Nanobody mutations against a cyanobacterial anti-sigma regulatory factor

On the strands and loops that form this site, aromatic and proline rings lie among acidic and basic side chains. A binder must cover the nonpolar patches without burying a charge that has no partner. The target is an anti-sigma regulatory factor from Cyanophyceae, possibly a single domain of it, and the binder is a nanobody. Nothing here is measured in a laboratory: the structures are computed, and each effect is judged from the predicted interface.

Target sequence: MTQSHRLQVNTNLEELAQILDWFNSHYQEKLTRSVLIKSQTILAEAFTNAVRHAHRDKRTETPIEIVVYLHPDQIELQVWDFGPEFDWEQQLKQVQEADPVNAEASGGRGIYLIARLADRFRYYRTPDERNCLQMINDFRTEPVSGQESGIRSQPSQSVSRQEPGVRSQH

Starting nanobody: QVQLQESGGGLVQAGGSLRLSCAASGNTSSIGAMGWYRQAPGKEREFVAGIGSGYTSYADSVKGRFTISRDNAKNTVYLQMNSLKPEDTAVYYCAAFDATSFKNYWGQGTQVTVSS

In silico complex, binder last:
Amino acid sequence: MTQSHRLQVNTNLEELAQILDWFNSHYQEKLTRSVLIKSQTILAEAFTNAVRHAHRDKRTETPIEIVVYLHPDQIELQVWDFGPEFDWEQQLKQVQEADPVNAEASGGRGIYLIARLADRFRYYRTPDERNCLQMINDFRTEPVSGQESGIRSQPSQSVSRQEPGVRSQH
Amino acid sequence: QVQLQESGGGLVQAGGSLRLSCAASGNTSSIGAMGWYRQAPGKEREFVAGIGSGYTSYADSVKGRFTISRDNAKNTVYLQMNSLKPEDTAVYYCAAFDATSFKNYWGQGTQVTVSS
Repeated sequence: MTQSHRLQVNTNLEELAQILDWFNSHYQEKLTRSVLIKSQTILAEAFTNAVRHAHRDKRTETPIEIVVYLHPDQIELQVWDFGPEFDWEQQLKQVQEADPVNAEASGGRGIYLIARLADRFRYYRTPDERNCLQMINDFRTEPVSGQESGIRSQPSQSVSRQEPGVRSQH
Repeated sequence: QVQLQESGGGLVQAGGSLRLSCAASGNTSSIGAMGWYRQAPGKEREFVAGIGSGYTSYADSVKGRFTISRDNAKNTVYLQMNSLKPEDTAVYYCAAFDATSFKNYWGQGTQVTVSS
């Protein structure tokens, strides 16, 4: 039960509002708030990187394609650009090693945020001389670390701040 | 899974023409981009031509001589190679990107030999 939508926009930062409106119109009611906010954020950063970096030497009419797949247990976002091939892994390593707090100063903020907010991502050069950045966020609820039992509606009988199993922490 | 099969290679005199074909089979419904690469003996594989959604691209060395085209109904990409030169001699590989599996697939290659 996978649905998909595609949007093609120009190389222009003003398109960001249309992209986010388009994304929200299809997916806002289908995602939890956490997944929605993370997905909006990485979509915005990936688009901004495509405009400012991948397409820095391209005409405004050069398209950026956005493809979103809603899978049963995850959302997948793809941003396609016509920029030169880019060593995403090397650039991410450089941003992480330089100083994560100051990574924003050199235009590395978007790469850093994508790497931290997407559950998984891949970057690929395609045979038609485009780049595709894939970003995936899972829908599954993650257990709260420790033993924070406040999420379950379980009667609080014998459990306390040290439970076997989940270990609800308090 | 996608399989690619190239055909149309062979021996041709300089100035001649060849047309390569690459037929895709298997789970082809989400193939979004296809292209041609080549590798001459002792050299790295290099891009030749690519075709995607409404866009074609060519290496500078073949621009004006080679034309890529696609028949979506047959899941086949073509490379029309005109005005061939000895430096075009190489094994030509077809590649396809499948957006669902997020993988590139490669053919086994077809030899093109341009004699002077």

Numbering is sequential along each chain and follows no antibody scheme. Every mutation is in the binder and is compared with the parent, the best design so far.

In the starting model, binder Tyr37, Ala95, Phe97 and Asn104 surround target Pro127, while binder Ala33 and Phe47 meet target Asp128 and Glu129. Binder Phe97 also lies against target Trp80, Tyr124 and Thr126.

Trial 1. G54V, in CDR2, is expected to help. Glycine has no steady contact, whereas valine grazes target Gln8. Binder Ser53 also gains a hydrogen bond to target Glu65, and binder Ala33 and Phe47 pick up target Trp80 and Asp128, respectively. Since valine itself touches so little, it may act by settling the loop. This variant becomes the parent.

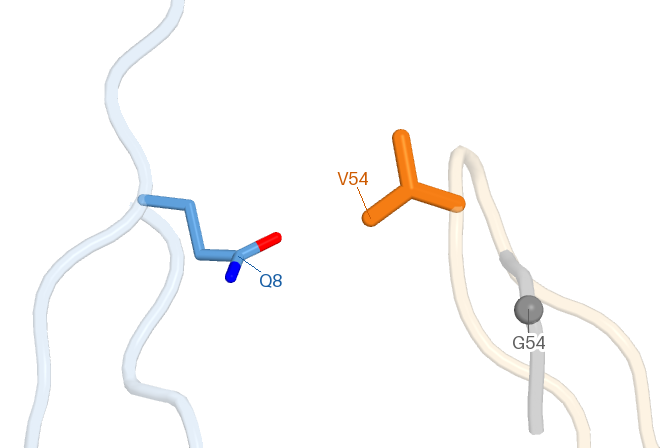
G54V near target Gln8, with the old side chain in gray, the new one in orange and target residues in blue. These views use one predicted model apiece and draw its polar contacts as dashes; the text follows the consensus of the predictions, so the two can differ.

Trial 2. T100R, in CDR3, underperforms in silico. Threonine brushes target Arg122, but arginine finds no lasting partner. Repulsion between the two positive charges is a possible cause. The parent is kept.

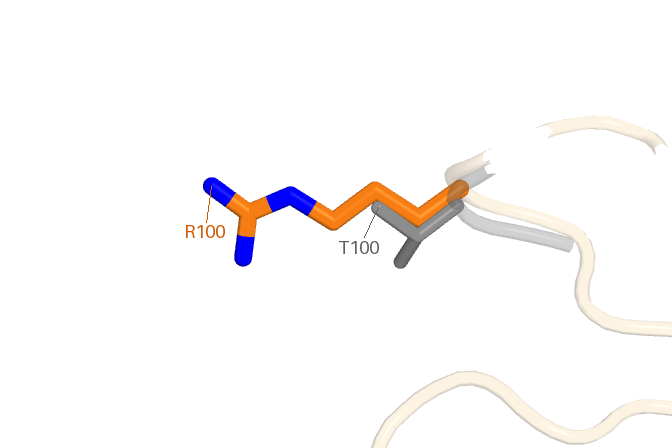
T100R, with no target residue close enough to be drawn.

Trial 3. With G50D+V54L+A96W+F97Q, computed binding goes down sharply. The variant cannot be placed on the target with confidence, so only the old contacts are known. Glutamine replaces the ring that spans target Trp80, Tyr124, Thr126 and Pro127. Larger side chains also arrive at Gly50 and Ala96, both near target Pro127, and at Val54. Lost packing and crowding are both plausible, and the set is dropped.

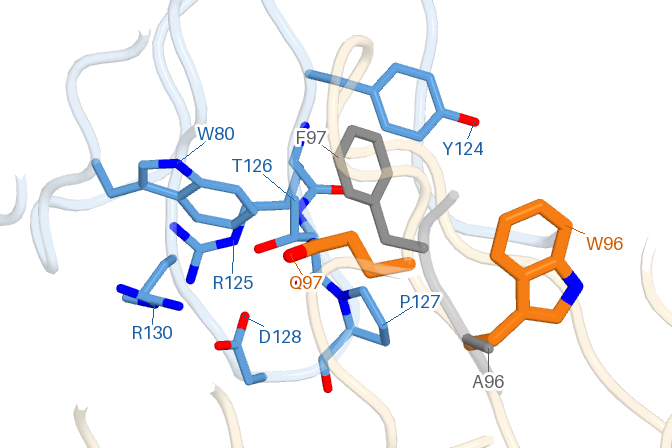
F97Q and A96W laid onto the parent's pose, with target residues including Trp80, Tyr124 and Pro127.

Trial 4. Y55I+T100R+S101P+F102G is predicted to be strongly deleterious. No reliable pose emerges. The set removes the Tyr55 ring from target Pro63 and Phe82, and the Phe102 ring from a patch that includes target Tyr124, Cys132 and Gln134. Proline and glycine may also reshape CDR3. The individual effects cannot be separated, and the parent stands.

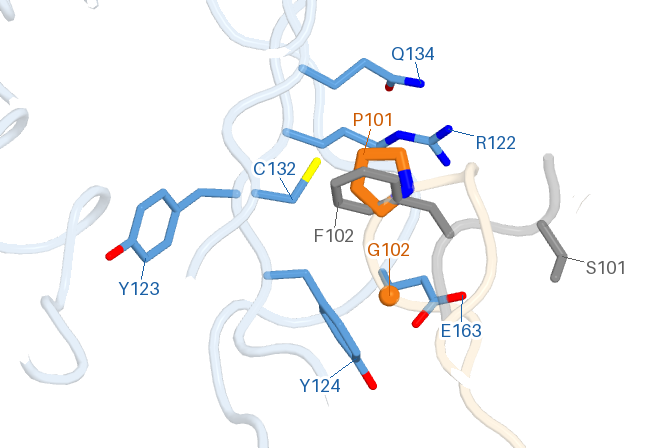
F102G and S101P laid onto the parent's pose, with target residues including Arg122, Tyr124 and Gln134.

Trial 5. Y55G+S57T+A99L+T100R outperforms the parent in silico. Leu99 packs against target Trp80, a suitable nonpolar partner that alanine does not reach. Gly55 gives up the tyrosine's contacts, Thr57 exchanges serine's hydrogen bond to the target Asp128 backbone for glancing contacts, and Arg100 again has no steady partner.

As the pose shifts, binder Val54 meets target Phe82 and Arg130, and binder Ser53 hydrogen-bonds to that arginine. Binder Ala33 leaves target Trp80 and Pro127, and binder Phe47 leaves target Asp128. No single mutation can be credited, but the whole set is carried forward, including T100R, which is unfavorable alone in trial 2.

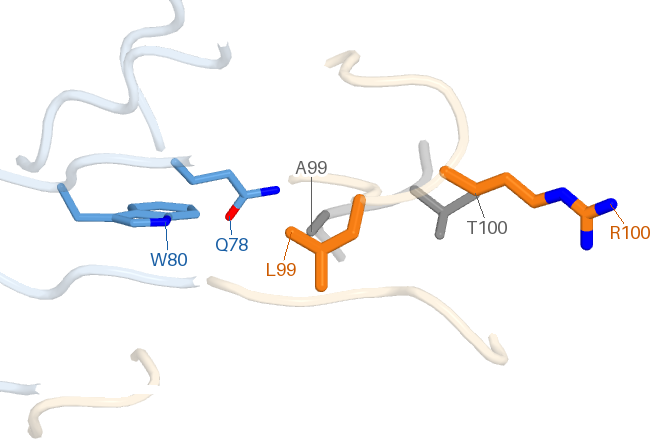
A99L and T100R, shown with target Gln78 and Trp80.

Trial 6. G50D alone is expected to hurt badly. Binder Gly50, in CDR2, just touches target Pro127 and Asp128, and the aspartate variant has no dependable pose. A carboxylate here probably crowds the target loop, repels its Asp128 and Glu129, or both. This mutation could by itself account for trial 3, and glycine stays.

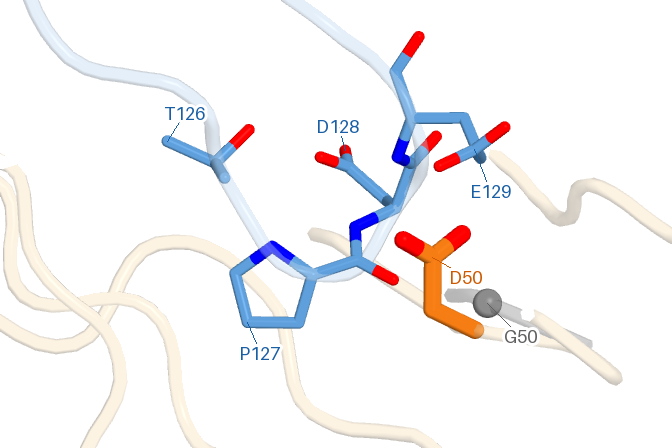
G50D laid onto the parent's pose beside target Thr126, Pro127, Asp128 and Glu129.

Trial 7. Predicted binding is much weaker with N104D, in CDR3. Asparagine rests on target Pro127 and hydrogen-bonds to the backbone of target Arg125, while aspartate yields no confident complex. The two are similar in size, which points to chemistry: aspartate adds a charge and cannot donate a hydrogen bond to a backbone carbonyl. Asn104 is retained.

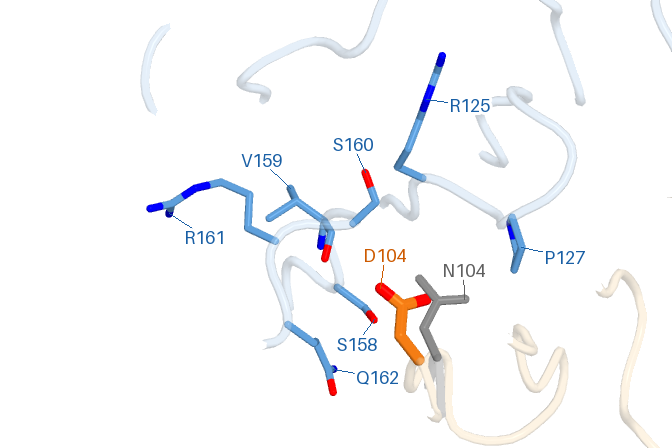
N104D laid onto the parent's pose, with target residues including Arg125 and Pro127.

Trial 8. G35N, in CDR1, sends computed binding far down. Glycine lies at the very edge of target Pro127, and with asparagine the binder has no reliable placement. The amide may be too large for this space, or too polar to sit against the proline ring. The mutation is discarded.

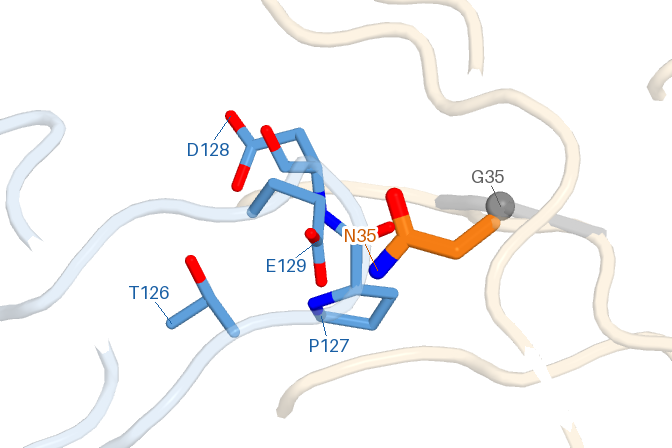
G35N laid onto the parent's pose near target Pro127 and its loop neighbors.

Trial 9. G35L also underperforms by a wide margin in silico. Glycine's light touch on target Pro127 again gives way to an uncertain pose. Leucine is nonpolar and fares poorly too, so bulk is the likelier problem. The parent is unchanged.

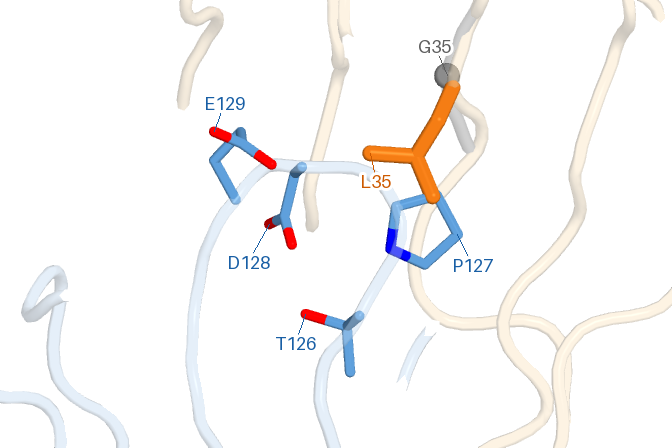
G35L laid onto the parent's pose, facing target residues Thr126 to Glu129.

Trial 10. G35A is predicted to be deleterious, though less so than the larger substitutions. The methyl group packs against target Pro127, the pose moves, and binder Tyr37 gains a hydrogen bond to that proline's backbone. These added contacts do not explain the loss. The series suggests that even a methyl group disturbs the seating of the target loop, and Gly35 remains.

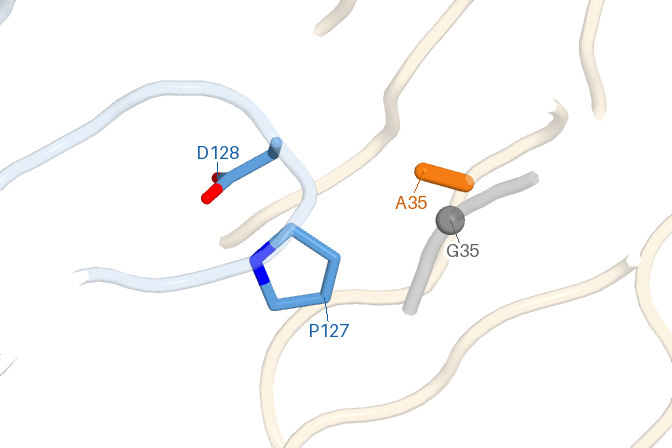
G35A next to target Pro127 and Asp128.

Trial 11. S53I, in CDR2, makes predicted binding far weaker. The serine hydrogen-bonds to target Glu65 and Arg130, and no trustworthy pose is found with isoleucine. A small hydroxyl can donate to the acid and accept from the base, whereas a branched hydrocarbon would probably crowd both and satisfy neither. Serine is kept.

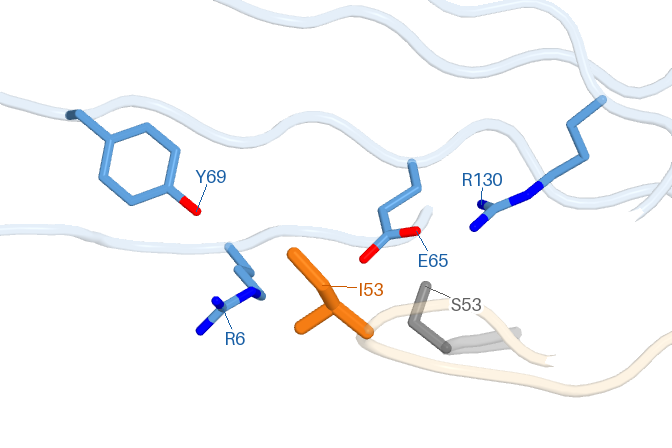
S53I with target Arg6, Glu65, Tyr69 and Arg130.

Trial 12. Computed binding goes down with T57A, in CDR2. Threonine skims target Phe82, Asp128 and Glu129. Alanine settles against target Glu129 in a shifted pose, and binder Asn104 loses its packing on target Pro127. A polar group may suit this acidic edge better than a methyl does, so the cost could be indirect. Thr57 stays.

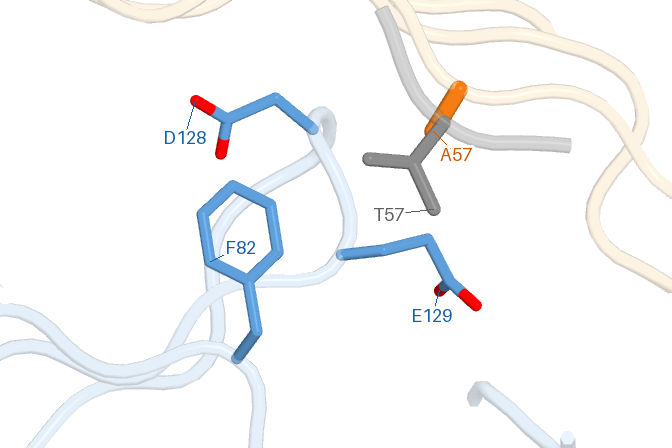
T57A beside target Phe82, Asp128 and Glu129.

Trial 13. A33P, in CDR1, is expected to help greatly. Alanine packs only against target Asp128, while proline also reaches target Trp80 and Thr126. With the accompanying shift, binder Tyr37 hydrogen-bonds to the target Pro127 backbone and binder Val54 packs against target Gln8. The proline ring likely supplies a compact nonpolar surface for the tryptophan and may stiffen CDR1. This variant is the new parent.

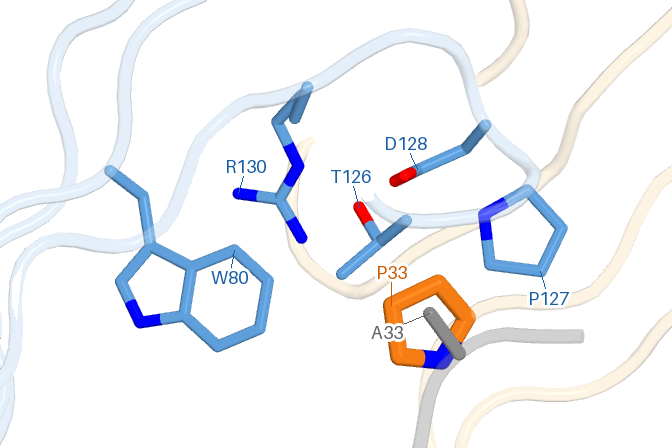
A33P among target residues including Trp80, Thr126 and Asp128.

Trial 14. T57N is predicted to be neutral. In this parent threonine lightly touches target Phe82 and Asp128, and asparagine packs against that phenylalanine with no evident benefit. Together with trial 12, this suggests that either modest polar side chain will serve. The parent keeps threonine.

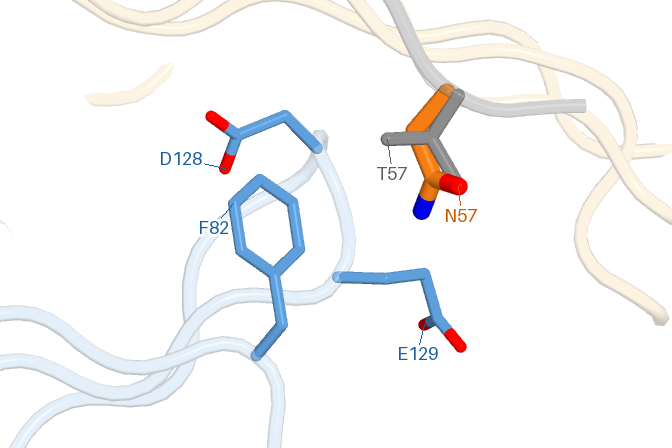
T57N near target Phe82, Asp128 and Glu129.

Trial 15. S29F+P33A+S53P+V54G markedly underperforms in silico. Phe29, like the serine it replaces, has no steady contact. Ala33 keeps target Trp80 and Asp128 but loses Thr126. Pro53 packs against target Glu65 and Trp80 at the cost of serine's hydrogen bonds, and Gly54 only grazes a patch that valine covers. In the altered pose, binder Leu99 leaves target Trp80 and binder Phe102 gains target Arg122. Reversing two favorable mutations and removing the hydroxyl probably contribute, in unknown shares, and the set is dropped.

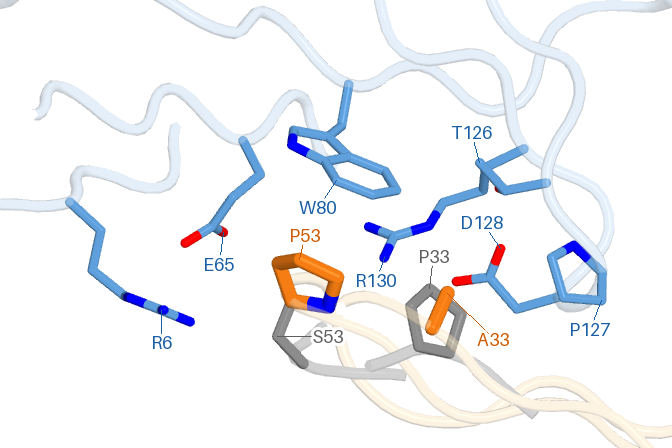
P33A and S53P, with target residues including Glu65, Trp80 and Arg130.

The best design overall comes from trial 13 and carries A33P+G54V+Y55G+S57T+A99L+T100R. Its interface is modelled with confidence, and its predicted binding is far stronger than that of the starting nanobody.

Final nanobody: QVQLQESGGGLVQAGGSLRLSCAASGNTSSIGPMGWYRQAPGKEREFVAGIGSVGTTYADSVKGRFTISRDNAKNTVYLQMNSLKPEDTAVYYCAAFDLRSFKNYWGQGTQVTVSS

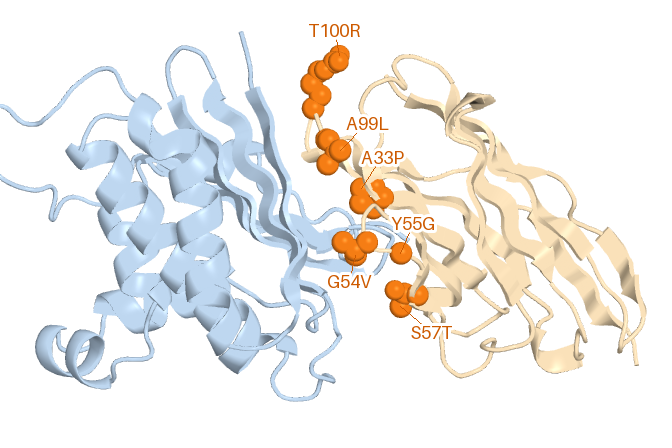
The whole final complex, with the target in pale blue, the binder in pale orange and side chains that differ from the start as orange spheres.

The predictions favor a close, uncrowded seat for target Pro127 and its loop. Binder Tyr37, Phe47, Ala95, Phe97 and Asn104 line that seat, with glycines at binder positions 35 and 50 apparently leaving room. Binder Tyr37 hydrogen-bonds to the target Pro127 backbone and to Glu129, and binder position 104 prefers a neutral amide against the target Arg125 backbone.

Nonpolar side chains cover the target's aromatics: binder Pro33, Phe97 and Leu99 on Trp80, binder Phe97 and Phe102 on Tyr124, and binder Val54 on Phe82 and its neighbors. Among these, only Pro33 and Val54 are supported by single mutations. The models also favor a small hydroxyl at binder position 53 to bridge target Glu65 and Arg130, and a modest polar residue at position 57.

In the binder, they disfavor anything larger than glycine at 35, aspartate at 50 or 104, and hydrophobic bulk at 53. Arg100 travels with a favorable set but has no demonstrated benefit of its own.